Let's begin with an arginine. It sits on a strand of our target, a bacterial DUF1330 domain-containing protein, and our starting antibody Fv meets it with a tyrosine, a phenylalanine and a backbone hydrogen bond. Every structure and binding outcome here comes from computer prediction rather than measurement.

Here is the target: MTAYAILQADITDLDRYESYKPLAAASVAEYGGSYLLRGGDVVSLEGSPPRSRTVILEFESMDAAKRWYESASYSEARPIRQSASEGSLYLVEA

And here is the starting antibody: VH: QVQLVQSGAEVKKPGASVKVSCKASGYTFTDYVAHWVRQAPGQGLEWMGRILLKNGNTKYAPRLQDRVTMTRDTSTSTVYMELSSLRSEDTAVYYCARADIYAPFSFEYWGQGTTVTVSS VL: DVVMTQSPLSLPVTLGQPASISCKSSQSVQDSLGDIYLNWFQQRPGQSPRRLIYEGSKRDSGVPDRFSGSGSGTDFTLKISRVEAEDVGVYYCMQNFMEPLTFGQGTRLEIK

Computed backbone of the complex, before any changes:
């Protein structure tokens, strides 16, 4: 069953976040993920304003997405993202 | 110096399959993504999909995903693209292109192309 | 899919004169941090494509400085300040913002 990784973040340190992005992209490719949404323009329609950046990744299964998140390559990138932004990253099964 | 060398031209009948190879030399093969792009005569470029050499993970263009298979052989730094159930509109030059793992969707190096002709 | 539309499709140019090629995307290929996922390729007659410009405006290694890329959001331009005989070929824009990766239709540059 297809799984989606959804990142919603406000960037607090742009230079550090920019150093995270290539490492994240490499880990995504290594684990068979695809970018469906990559920080495009956000338009708020209802409720509290959303966080400024949304990334959606597609993986072939929930297990593949979990292996990606727990991988050595993403584990190198993760603390950089966490120190440079505030938000959430979660998985959703289709 | 990076070189991508593809297999030779193929002539096929409708309904057959074709398998094109792309061998790399001159760089570390464990840290790149291979892409396949085709170009019908007098037409533009169409992305077909990609494969990660290191572990064989693939993603295919939705229009082709039922007919295309990409594989690799890490020991020879070679990737393969197989297209089945060939039709006349599959007549094209097929290119491999490779990207560094840290820029996996960037087409830095290109093979020389392989002409596939599908005719009755 | 992100549709990439080039204009003009045919571009006859006098040797030594400038040339300009437009590429429009059906949605933004620029992220919220300002990074641009737009590339330009040159395909000389009988040859494989060659990357000229990446990230909207960065020249690839060995690309002459008469080639420049500009633009943002959905609107991009490739310029050649002084066209030379070796510039004959077809030029493609491509977005690598999301999969499937998509190309413009191509612009055929010819010396008139």
């Amino acid at each position: 069953m297809t799984a989606y990784a959804i990142l919603q973040a406000d960037i607090t340190d742009l230079d550090r976040y920019e150093s995270y992005k290539p490492l994240a992209a490499a880990s995504v490719a290594e684990y068979g993920g695809s970018y469906l949404l990559r920080g495009g323009d956000v338009v708020s329609l209802e409720g509290s304003p959303p966080r400024s950046r949304t990334v959606i990744l597609e993986f072939e299964s929930m297990d593949a997405a979990k292996r990606w998140y727990e991988s050595a390559s993403y584990s190198e990138a993760r603390p950089i993202r966490q120190s440079a932004s505030e938000g959430s990253l979660y998985l959703v099964e289709a | 110096q990076v070189q991508l060398v593809q297999s030779g031209a193929e002539v096929k009948k409708p309904g057959a399959s074709v398998k094109v190879s792309c061998k790399a030399s001159g760089y570390t093969f464990t840290d790149y993504v291979a892409h396949w792009v085709r170009q019908a005569p007098g037409q533009g470029l169409e992305w077909m999909g990609r494969i990660l050499l290191k572990n064989g993970n693939t993603k295919y263009a939705p229009r082709l995903q039922d007919r295309v298979t990409m594989t690799r052989d890490t020991s020879t730094s070679t990737v393969y693209m197989e297209l089945s159930s060939l039709r006349s509109e599959d007549t094209a030059v097929y290119y491999c292109a490779r990207a560094d793992i840290y820029a996996p969707f960037s087409f830095e190096y290109w093979g020389q192309g392989t002409t596939v002709t599908v005719s009755s | 899919d992100v549709v990439m539309t080039q204009s003009p499709l045919s571009l006859p140019v006098t040797l030594g004169q400038p040339a300009s090629i437009s590429c429009k995307s059906s949605q933004s290929v620029q992220d919220s941090l300002g990074d641009i996922y737009l590339n330009w390729f040159q395909q000389r007659p009988g040859q494989s494509p060659r990357r000229l410009i990446y990230e909207g405006s960065k020249r690839d290694s060995g690309v002459p400085d008469r080639f420049s890329g500009s633009g943002s959001g959905t609107d991009f331009t490739l310029k050649i300040s002084r066209v030379e005989a070796e510039d004959v070929g077809v030029y493609y824009c491509m977005q690598n913002f999301m999969e499937p990766l998509t190309f413009g239709q191509g612009t055929r540059l010819e010396i008139k």

Numbering runs sequentially along each chain. I call antibody residues heavy or light, and all others belong to the target. Our arginine is Arg38. The light chain covers it and the area around Lys21, while the heavy chain lies along the helix leading to Glu30. Each mutant is made from the best design so far, the parent, and compared with it.

When introduced into this binder, light L33F impairs predicted binding. The parent's leucine, in CDR-L1, nestles against Leu14, Tyr17 and Lys21. With phenylalanine, the antibody cannot be placed reliably on the target. Both side chains are hydrophobic, so the ring's size or shape may be the trouble.

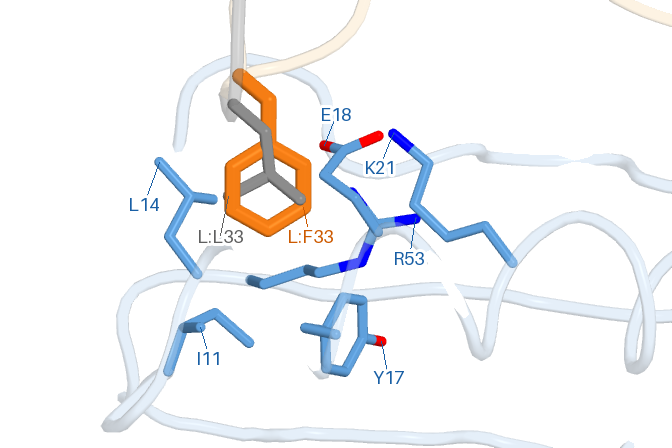
Light L33F near Leu14, Tyr17 and Lys21, with the old side chain gray, the new one orange and the target's residues blue. The close-ups each come from a single predicted structure, whose polar contacts are dashed; the description keeps to bonds found in a majority of the models.

Predicted engagement by the light N96L and E99Q double mutant wanes. In the parent's CDR-L3, light Asn96 hydrogen bonds to Arg38 through its own backbone, and light Glu99 hydrogen bonds to Ser34. The mutant gives no dependable structure, and we cannot separate the two mutations.

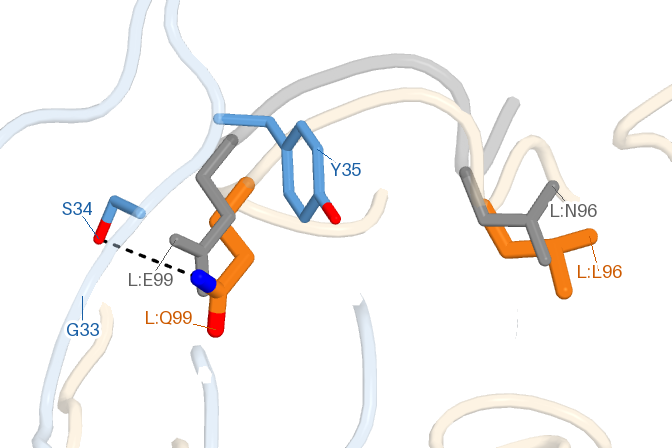
Light N96L and E99Q with Gly33, Ser34 and Tyr35.

Light D35N with light Y37W is likely a large setback. In CDR-L1, light Asp35 forms a salt bridge with Lys21, and light Tyr37 leans on Arg38. The mutant loses a charge and enlarges a ring, and its placement becomes uncertain. This pair alone cannot tell us which matters.

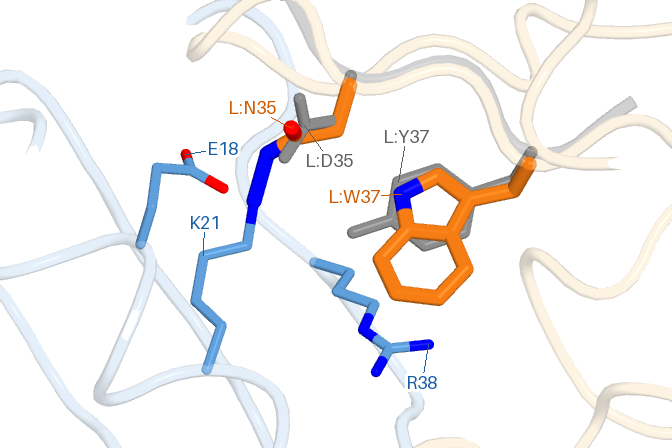
Light D35N and Y37W with Glu18, Lys21 and Arg38.

Heavy K54R has essentially no effect on predicted binding. Lysine and arginine both form a salt bridge from CDR-H2 to Glu30, so either positive group seems to serve. Elsewhere, heavy Arg50 gains a hydrogen bond to the Ala29 backbone and heavy Asn57 settles against Glu30, while heavy Ile101 leaves Ala26. We keep the parent.

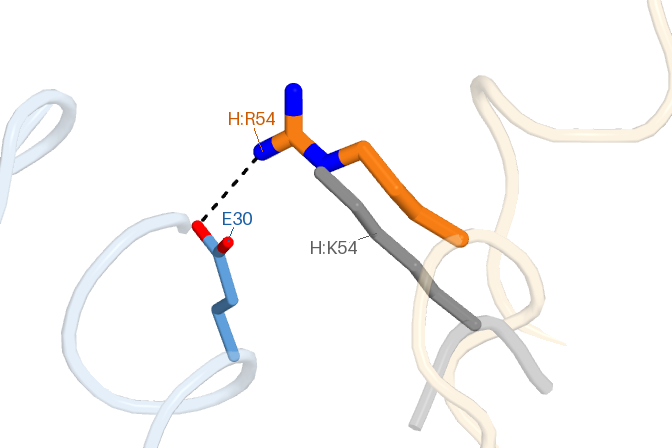
Heavy K54R beside Glu30.

Modelled engagement by the heavy Y102R mutant persists about unchanged. The CDR-H3 tyrosine lies against Leu23 and Ala26, whereas arginine only grazes Pro22 and Ala26. Heavy Leu52 picks up Ala29, which may compensate, or the ring may simply contribute little. The tyrosine stays.

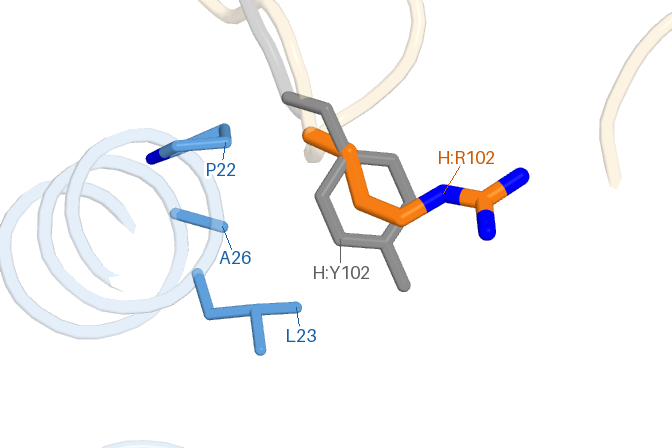
Heavy Y102R with Pro22, Leu23 and Ala26.

Light D35Y is likely a major setback. The aspartate sits near the like-charged Glu18, but it also pairs with Lys21. Tyrosine removes both repulsion and attraction, and no clear binding arrangement emerges. I infer that the attraction counts for more.

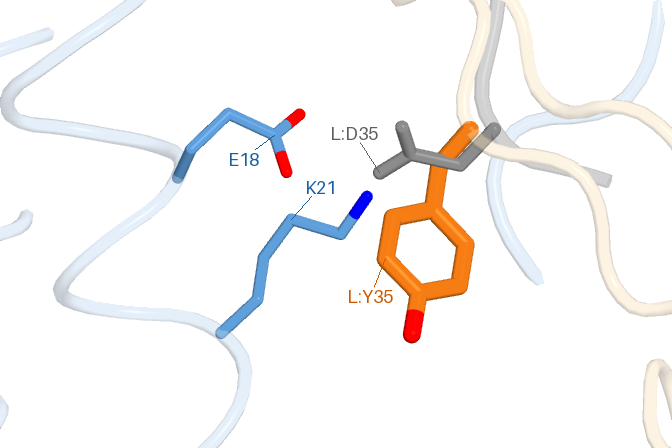
Light D35Y with Glu18 and Lys21.

Introducing light L33Y severely impairs predicted binding. Leucine's fit against Leu14, Tyr17 and Lys21 gives way to a complex too uncertain to read. Together with phenylalanine, this suggests that the spot has little room for an aromatic ring.

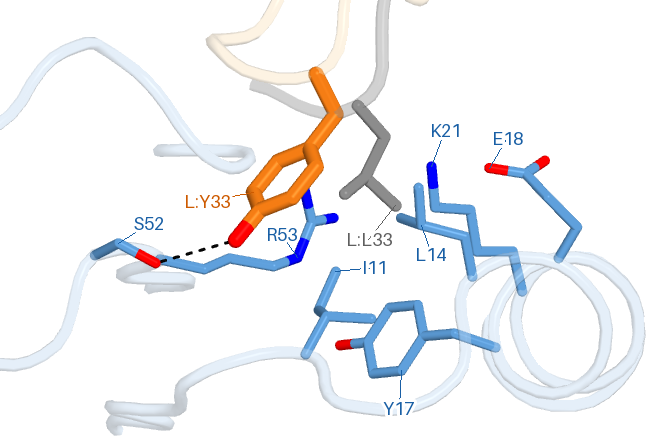
Light L33Y among Leu14, Tyr17, Lys21 and Arg53.

Computed engagement by the light E99S mutant weakens. Glutamate hydrogen bonds to Ser34 in the parent. Serine can form hydrogen bonds too, but it is uncharged and may be too short to reach, although we have no trustworthy structure to check.

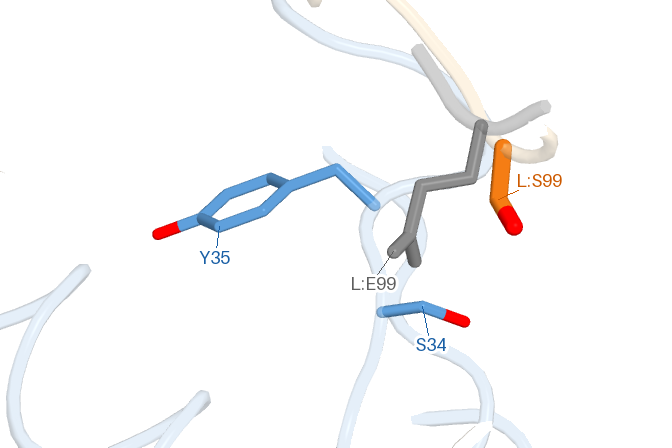
Light E99S beside Ser34 and Tyr35.

Heavy R50L is likely a setback. This CDR-H2 arginine donates a hydrogen bond to the backbone of Gly33, in a target loop. A leucine side chain has no donor, which may be why the mutant finds no settled position.

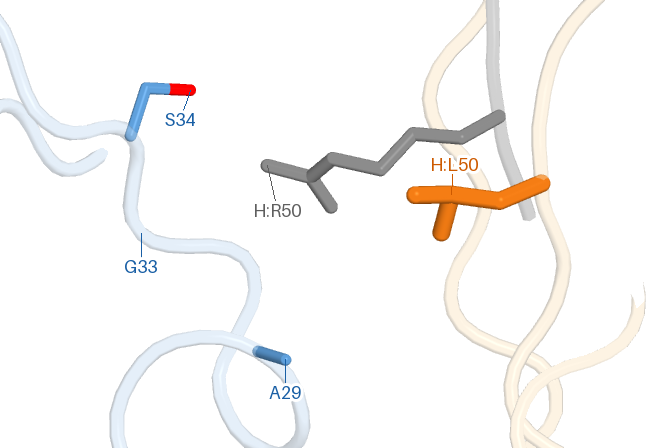
Heavy R50L with Ala29, Gly33 and Ser34.

Together, light D35Y and Y37P sharply impair predicted binding. They replace the side chains that pair with Lys21 and rest on Arg38, and the complex is poorly defined. Proline could distort the backbone, but light D35Y is already very damaging alone, so proline's share is unknown.

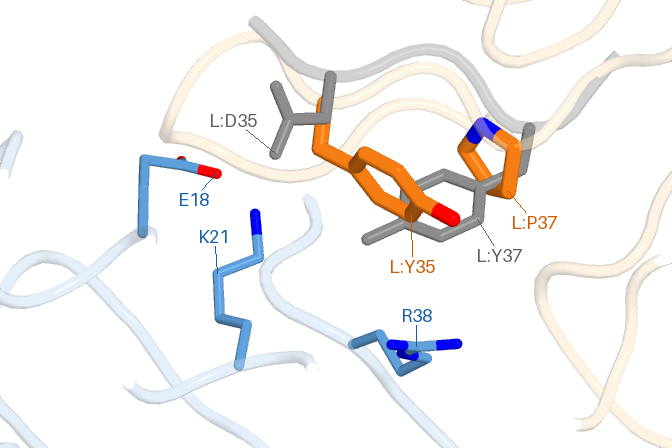
Light D35Y and Y37P with Glu18, Lys21 and Arg38.

Predicted engagement by the light D35N mutant falls steeply. Asparagine keeps nearly the shape of aspartate but cannot form the salt bridge to Lys21, and again the antibody has no reliable placement. Since a small and a large neutral replacement both fare badly, the negative charge is probably what matters. Our parent is still the starting antibody.

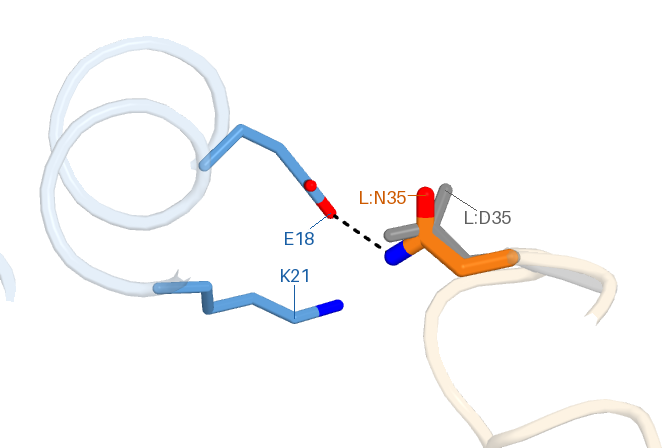
Light D35N with Glu18 and Lys21.

Light M98I is likely an improvement. The CDR-L3 methionine only brushes Tyr35 and Leu36 on the target's strand, while isoleucine packs against that tyrosine. A branched, less flexible side chain plausibly offers it a steadier surface. This mutant becomes the parent.

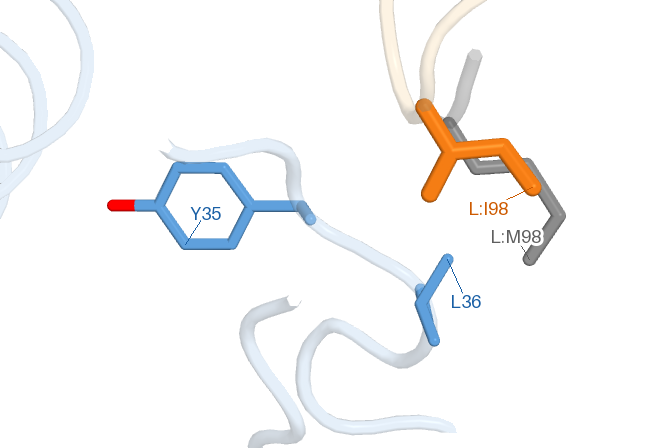
Light M98I beside Tyr35 and Leu36.

In this new parent, light F97K improves predicted binding. Phenylalanine rests against Arg38, and lysine preserves that contact while adding a hydrogen bond from its own backbone. You might expect the positive charges to repel, but lysine's long hydrocarbon stem can pack while its tip points away, and that may happen here. We carry it forward.

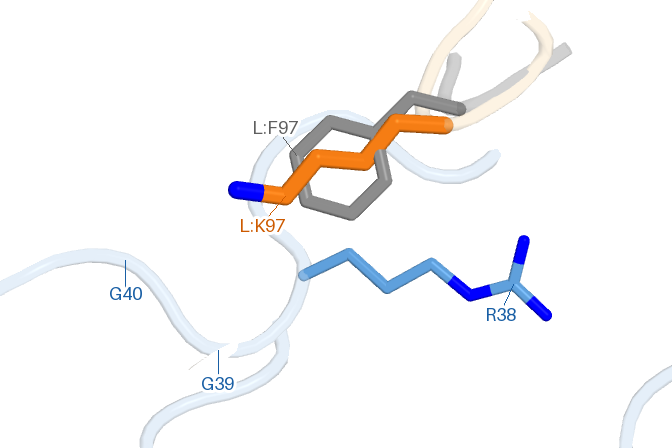
Light F97K with Arg38, Gly39 and Gly40.

Modelled engagement by the light E99L mutant wanes dramatically. Leucine still touches Ser34, but the hydrogen bond is gone. The losses also spread: heavy Pro104 leaves Ala25, heavy Phe105 leaves Tyr35, and light Lys97 loses its backbone bond to Arg38. The glutamate seems to help seat both chains, so we retain it.

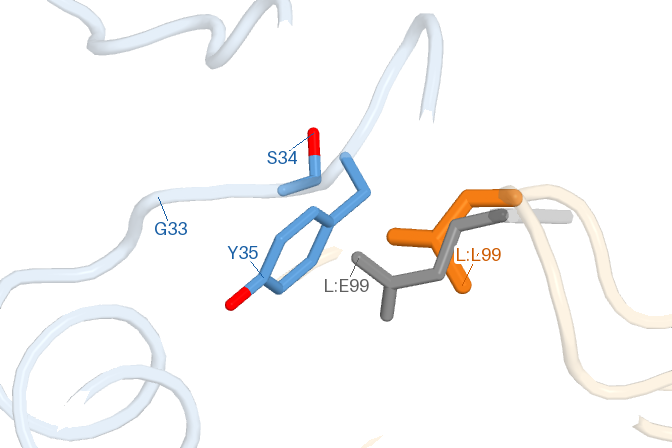
Light E99L with Gly33, Ser34 and Tyr35.

Light L33T is likely an improvement. In the current parent, leucine contacts Ile11, Leu14, Tyr17, Lys21 and Arg53. Threonine gives up Ile11, keeps the rest, and adds hydrogen bonds to Glu18 and Lys21. This patch mixes hydrophobic and charged groups, so a compact side chain with a methyl and a hydroxyl appears to suit it better than leucine or either ring. Threonine joins the parent.

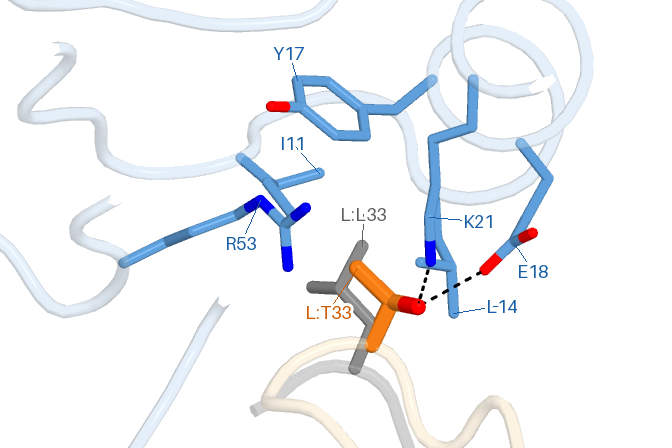
Light L33T among Leu14, Tyr17, Glu18, Lys21 and Arg53.

Heavy N57V improves computed binding. The CDR-H2 asparagine hydrogen bonds to the backbone of Glu30, whereas valine merely skims Ala29 through Gly32. Heavy Lys59 also loses its packing against Ser34. The contacts do not explain the gain, but this mutant becomes the parent.

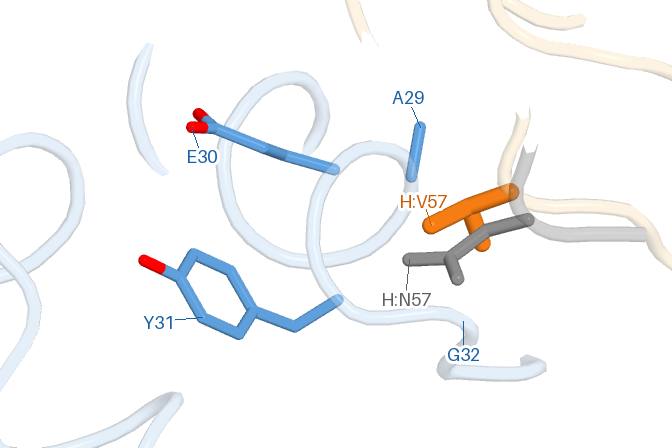
Heavy N57V with Ala29, Glu30, Tyr31 and Gly32.

Predicted engagement by the heavy L52Y and L53Y double mutant intensifies. In CDR-H2, heavy Leu52 lies against Glu30, and the broader tyrosine covers Ala29 as well. Heavy position 53 makes no lasting target contact before or after, and light Thr33 stops packing against Lys21 while keeping its hydrogen bond. Wider coverage of the helix may help, but neither mutation is tested alone, so the credit goes to the pair. We keep both.

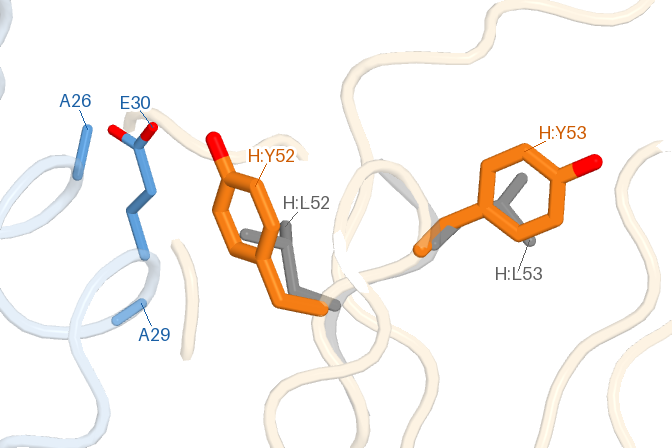
Heavy L52Y and L53Y with Ala26, Ala29 and Glu30.

That gives us the best design of the series, carrying light L33T, F97K and M98I with heavy L52Y, L53Y and N57V. It is predicted to bind far better than the starting antibody, and its interface is modelled with confidence.

Here is its sequence: VH: QVQLVQSGAEVKKPGASVKVSCKASGYTFTDYVAHWVRQAPGQGLEWMGRIYYKNGVTKYAPRLQDRVTMTRDTSTSTVYMELSSLRSEDTAVYYCARADIYAPFSFEYWGQGTTVTVSS VL: DVVMTQSPLSLPVTLGQPASISCKSSQSVQDSTGDIYLNWFQQRPGQSPRRLIYEGSKRDSGVPDRFSGSGSGTDFTLKISRVEAEDVGVYYCMQNKIEPLTFGQGTRLEIK

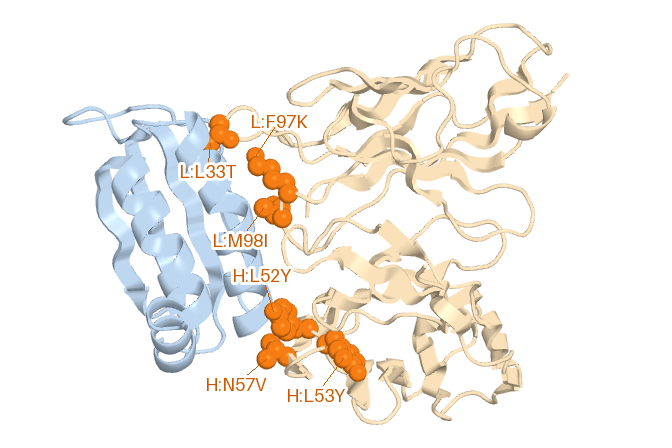
The whole final complex, with the target pale blue, the antibody pale orange and the side chains that differ from the start as orange spheres.

So what does this target want? Around Lys21, the predictions favor negative charge. Light Asp35 supplies it despite the nearby Glu18, and light Asp31, never mutated here, pairs with Lys21 and Arg53. Between them, light position 33 does best with a small side chain that both packs and hydrogen bonds. Along the strand, the favored residues are light Glu99 for Ser34, a branched hydrophobic light Ile98 for Tyr35, and light Lys97, which joins light Tyr37 against Arg38.

On the heavy chain, the predictions favor an arginine at position 50 to reach the Gly33 backbone, valine at 57, and tyrosines at 52 and 53 taken together. There is some freedom at heavy positions 54 and 102, where arginine changes little. What the predictions tell us to avoid is neutralizing light Asp35, putting an aromatic ring at light position 33, or trading the long, charged side chains of light Glu99 and heavy Arg50 for shorter, uncharged ones.